The binder covers a patch of helices and adjoining loops on Cmr5, a CRISPR type III-B protein from Aquificales. This surface mixes hydrophobic side chains with many charged ones.

Target sequence: MKTLEQERSNYAFKCISEIKELKDISFEKNASSLISKLGTLILTNGLGNTLAFLFAKGKDHHLEVIAIISNWLFRQEGQKEPGFKRDNVKNEIEKIMKKLVLDASVEQYMYYTEETLRLVNWLRRFSDAMLESGGENE

Starting antibody Fv: VH: EVQLVQSGAEVKKPGSSVKVSCKASGYNITWNIIHWVRQAPGQGLEWIGEIDPDYGGTKYNQKFKDRATLTVDKSTSTAYMELSSLRSEDTAVYYCARSALFFISMGFYVWGQGTLVTVSS VL: DIQMTQSPSSVSASVGDRVTITCKASQSISDYLAWYQQKPGKSPKLLIYKTKKLRSGVPSRFSDSGSGTDFTLTISSLQPEDFATYFCQQTYSSPYTFGGGTKVEIK

Binder residues are marked HC (heavy chain) or LC (light chain) and numbered sequentially along each chain; unmarked residues are the target's. All structures and outcomes are computed, with each effect judged by a score for the predicted interface and nothing measured in a lab. Each mutant is made from and compared with the working design, the best so far.

## HC position 99

What does HC S99Y do in CDR-H3? The mutant is inferior by the score. Serine grazes Glu18, whereas tyrosine finds no steady partner. HC Leu101 gains contact with Glu18, but HC Ile33 loses Arg86, so the bulky ring may disturb its neighbours.

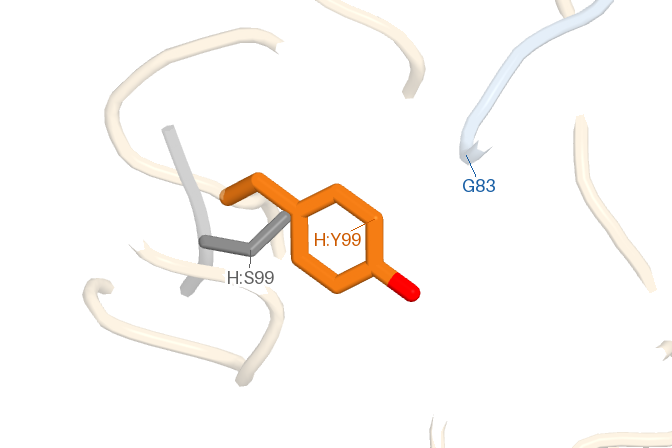
HC S99Y near Gly83, with the old side chain gray, the new one orange and target residues blue. Each close-up shows one of several predicted models, with close polar atoms joined by dashes; only those that persist from model to model count as bonds in the text.

## HC position 104 and LC position 55

How do HC I104D in CDR-H3 and LC R55M in CDR-L2 fare together? By the score, the pair is far inferior. Isoleucine's faint contact with Arg86 disappears, as do arginine's with Leu22 and Lys23. The binder shifts, breaking the HC Asn32 hydrogen bond to Glu18 and the HC Glu50 salt bridge to Arg86. Neither mutation can be blamed alone.

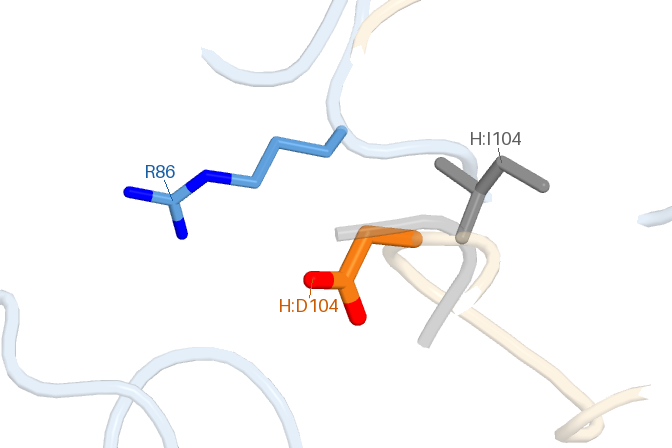
HC I104D beside Arg86.

## LC position 96

Does CDR-L3 benefit from LC Y96K? No, the score rates it inferior. Tyrosine's hydrogen bond to Asp87 becomes a salt bridge. The charges match, but that may not repay the loss of the ring or the cost of stripping water from lysine.

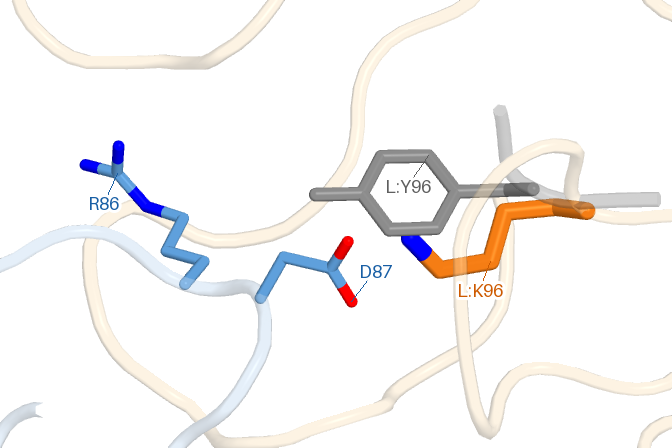
LC Y96K with Arg86 and Asp87.

## HC position 104

What follows from HC I104R in CDR-H3? The result is far inferior by the score. Arginine, like isoleucine, only brushes Arg86, and HC Glu50 loses its salt bridge to that residue. Repulsion between the arginines is a plausible cause.

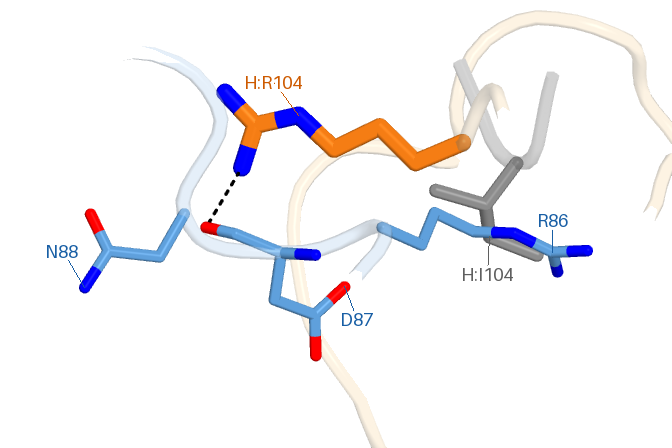
HC I104R with Arg86, Asp87 and Asn88.

## HC position 31

Does HC W31Y matter in CDR-H1? The score is about the same, and tryptophan stays. Both rings rest against Phe13 and Lys14, suggesting that either aromatic can cover this stretch of helix.

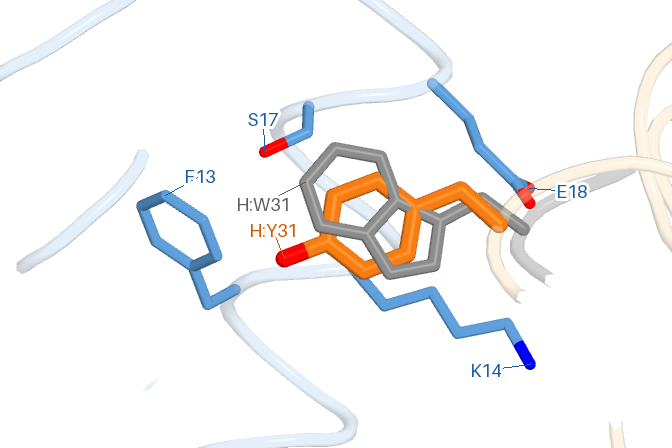
HC W31Y with Phe13, Lys14, Ser17 and Glu18.

## HC position 101

What happens when HC L101G removes a CDR-H3 side chain? This mutant scores as inferior. Leucine's light contacts with Lys14, Glu18 and Arg86 give way to a backbone hydrogen bond to Glu18, and HC Phe103 trades Glu64 for Leu63. Glycine's flexibility may cost more than the new contacts return.

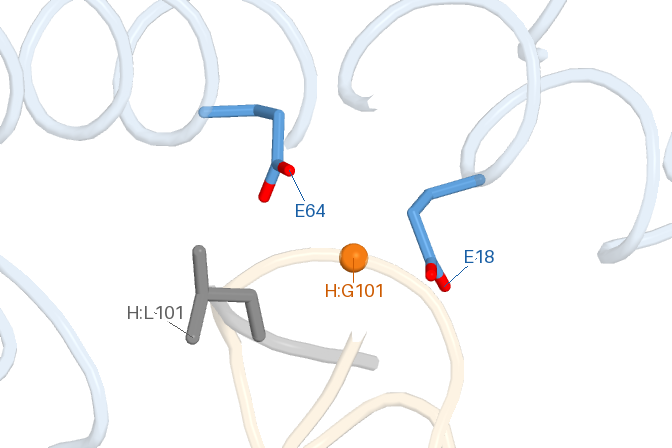
HC L101G near Glu18 and Glu64, with the old binder laid onto the new pose.

## HC position 59

How does HC K59R fare in CDR-H2? It is roughly level by the score and is not kept. Either side chain forms a salt bridge with Asp87 while lying near the like charge of Arg86.

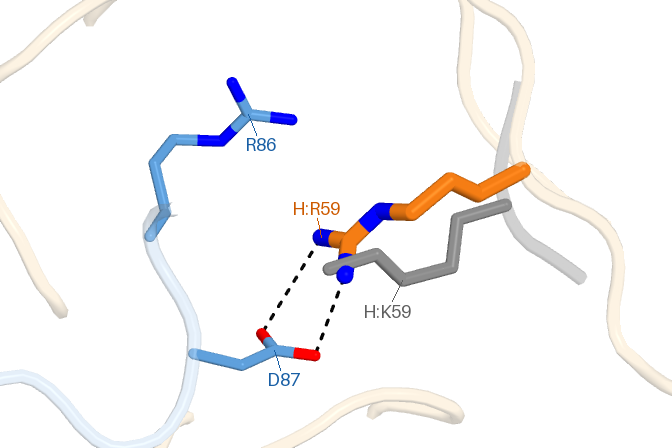
HC K59R beside Arg86 and Asp87.

## HC position 103

What does HC F103I do in CDR-H3? It is superior by the score and joins the working design. Phenylalanine lies against Ile19, Leu22, Phe27 and Glu64; isoleucine nestles among Leu63, Glu64 and Val89 and adds a backbone hydrogen bond to Glu64. The smaller hydrophobic group may let the loop seat more closely, although HC Ile33 loses Arg86.

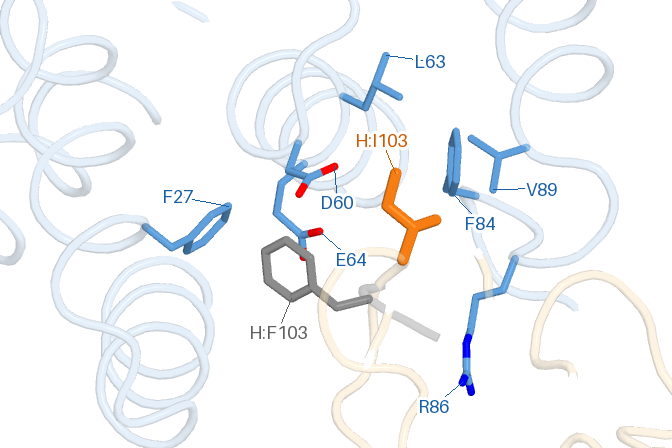
HC F103I among Phe27, Leu63, Glu64 and Val89.

## HC position 50

What comes of removing a CDR-H2 charge with HC E50Q? The score marks it inferior. Glutamate only skims Arg86 in the working design, and glutamine skims Pro82 instead. LC Tyr92 also loses its hold on Asn88. Even a loosely placed negative charge may help to position the Arg86 loop.

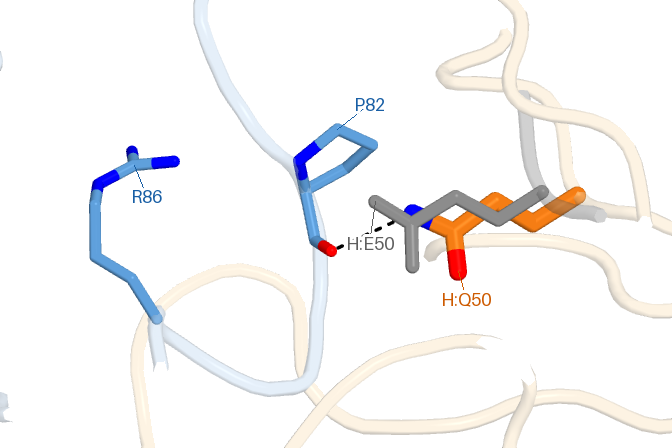
HC E50Q with Pro82 and Arg86.

## HC position 98 and LC position 94

How does HC R98G in CDR-H3 combine with LC S94K in CDR-L3? Together they are far inferior by the score. Arginine's slight contact with Glu21 vanishes, along with serine's hydrogen bonds to Asp87. The binder moves, and HC Lys59 loses Asp87 too. The share of each mutation is unknown.

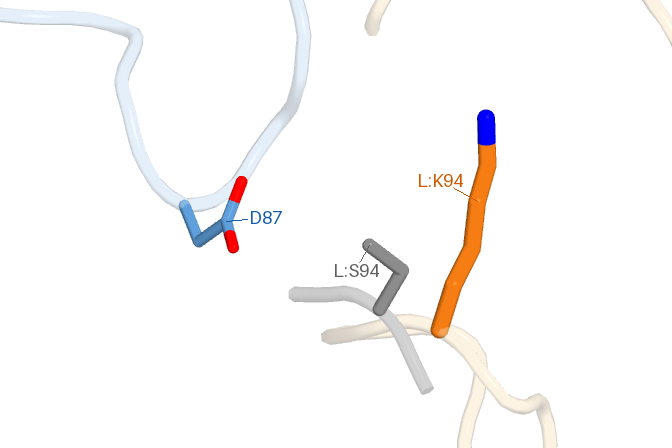
LC S94K beside Asp87.

## LC position 92

Does LC S92 serve CDR-L3 as well as tyrosine, in the mutant LC Y92S? The score hardly moves, so tyrosine remains. Serine gives up the ring's contact with Asn88 but keeps the hydrogen bond between their backbones, which may be the part that counts.

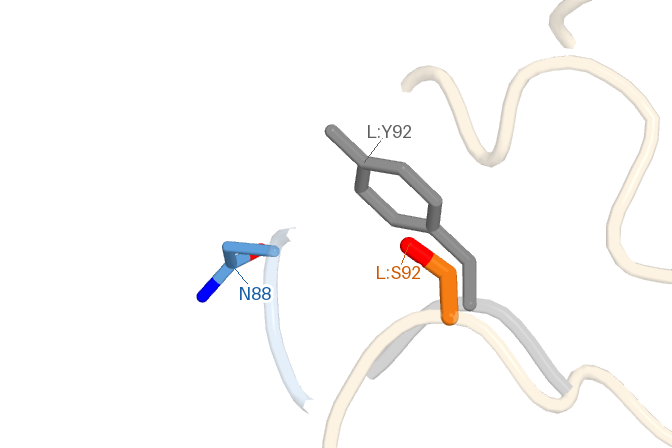
LC Y92S beside Asn88.

## HC position 103 again

What does HC I103K bring to CDR-H3? By the score, it is inferior. Lysine keeps the backbone bond to Glu64 and reaches Leu22, but leaves Leu63 and Val89, while LC Tyr92 loses Asn88. A charged tip probably suits this largely hydrophobic site less well than isoleucine does.

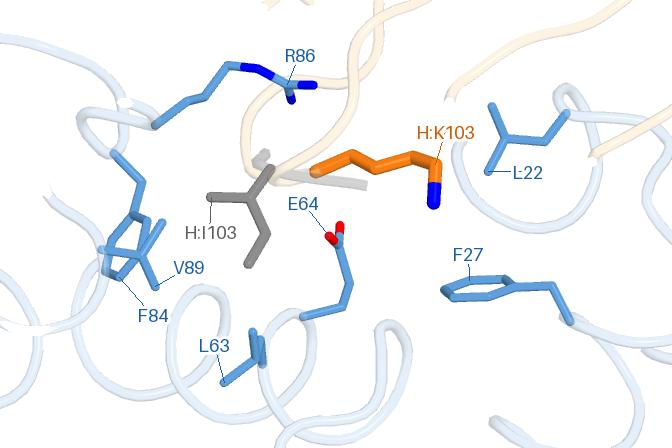
HC I103K among Leu22, Leu63, Glu64 and Val89.

## HC position 55

How does CDR-H2 respond to HC Y55D? The mutant is far inferior by the score. Tyrosine lies along Lys80, Glu81 and Pro82, whereas aspartate merely grazes Gln79, and HC Asp54 loses its salt bridge to Lys14. Losing the ring's broad surface probably hurts, and a negative charge near Glu81 may add to the cost.

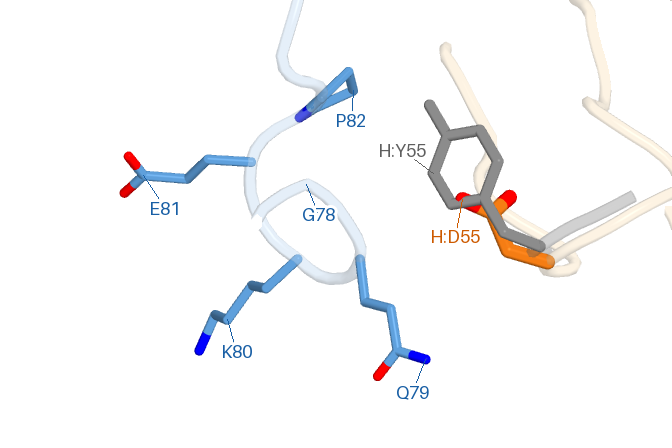
HC Y55D with Gln79, Lys80, Glu81 and Pro82.

## HC position 100

What is the effect of HC A100L in CDR-H3? The score rates it superior, and it is carried forward. Alanine scarcely reaches Glu18 and Arg86, but leucine presses against Glu18, Glu21 and Leu22, apparently filling spare room. HC Leu101 also gains Ile19 and Glu64, though HC Thr30 loses its backbone bond to Lys14.

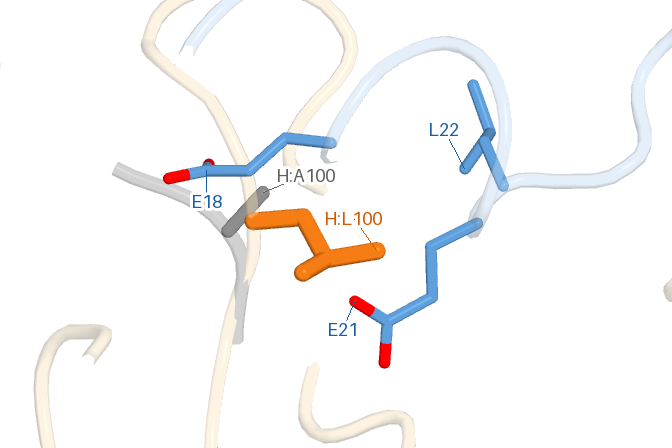
HC A100L with Glu18, Glu21 and Leu22.

## HC positions 54 and 110

What do HC D54Y in CDR-H2 and HC V110N in CDR-H3 do together? They leave the score about even, and neither is kept. Aspartate's salt bridge to Lys14 is exchanged for tyrosine's contact with Arg75, while asparagine brushes Glu21 much as valine does. Their effects could be small or could cancel.

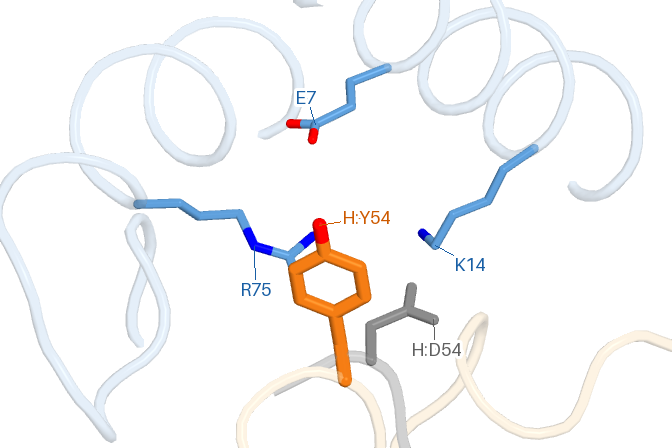
HC D54Y with Glu7, Lys14 and Arg75.

## LC position 92 again

Does LC Y92L make a difference in CDR-L3? It is comparable by the score, and the working design stands. Leucine, like serine, loses the side-chain contact with Asn88 and retains the backbone bond, again suggesting a tolerant position.

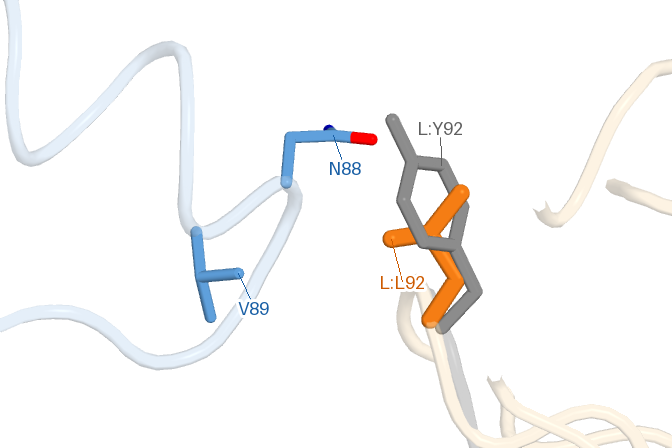
LC Y92L with Asn88 and Val89.

## HC positions 31 and 32

How do HC W31Y and HC N32G fare in CDR-H1? The pair is superior by the score, and both are kept. Tryptophan by now only grazes Lys14, whereas tyrosine covers Phe13, Lys14, Ser17 and Glu18. Glycine's backbone takes over asparagine's hydrogen bonding to Glu18. HC Glu50 regains its salt bridge to Arg86, while HC Asp54 loses its own to Lys14. Glycine may make room for the ring, but HC W31Y alone was neutral in an earlier design, so the credit cannot be divided.

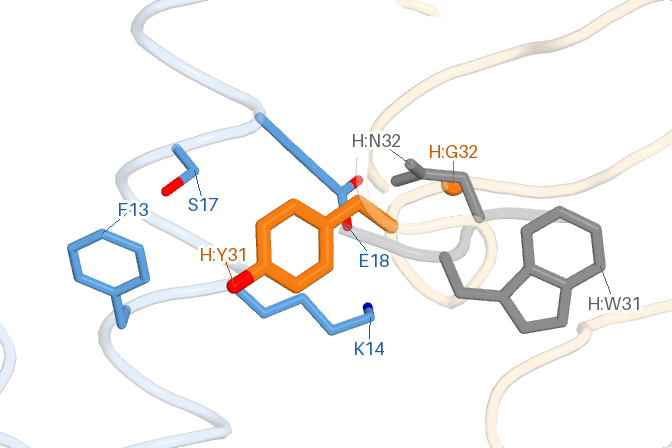
HC W31Y and HC N32G with Phe13, Lys14, Ser17 and Glu18.

## What the predictions favor

The best design carries HC W31Y, N32G, A100L and F103I. It is far superior to the start by the score, and its interface is predicted with confidence.

Final sequence: VH: EVQLVQSGAEVKKPGSSVKVSCKASGYNITYGIIHWVRQAPGQGLEWIGEIDPDYGGTKYNQKFKDRATLTVDKSTSTAYMELSSLRSEDTAVYYCARSLLFIISMGFYVWGQGTLVTVSS VL: DIQMTQSPSSVSASVGDRVTITCKASQSISDYLAWYQQKPGKSPKLLIYKTKKLRSGVPSRFSDSGSGTDFTLTISSLQPEDFATYFCQQTYSSPYTFGGGTKVEIK

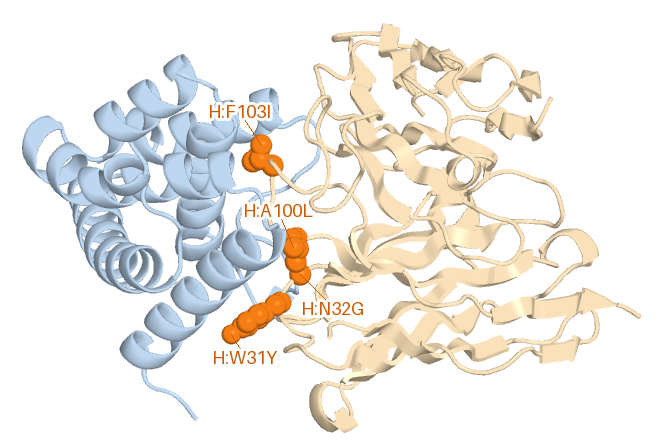
The final complex, with the target pale blue, the binder pale orange and the changed side chains as orange spheres.

The predictions favor a hydrophobic CDR-H3 against the target's helices: leucine at HC 100 over Glu18 and Glu21, leucine at HC 101, and isoleucine at HC 103 against Leu63 and Val89. Backbone hydrogen bonds from HC Phe102, HC Ile103 and HC Ile104 engage Glu64.

Around this core, they favor aromatic rings at HC 31 and HC 55, with glycine accompanying tyrosine in CDR-H1. The loop from Arg86 to Asn88 takes polar partners: an acid at HC 50, a base at HC 59, hydroxyls at LC 94 and LC 96, and the backbone of LC 92, whose side chain can vary.

They argue against charge at HC 103 or HC 104, aspartate at HC 55, lysine at LC 96, tyrosine at HC 99 and glycine at HC 101.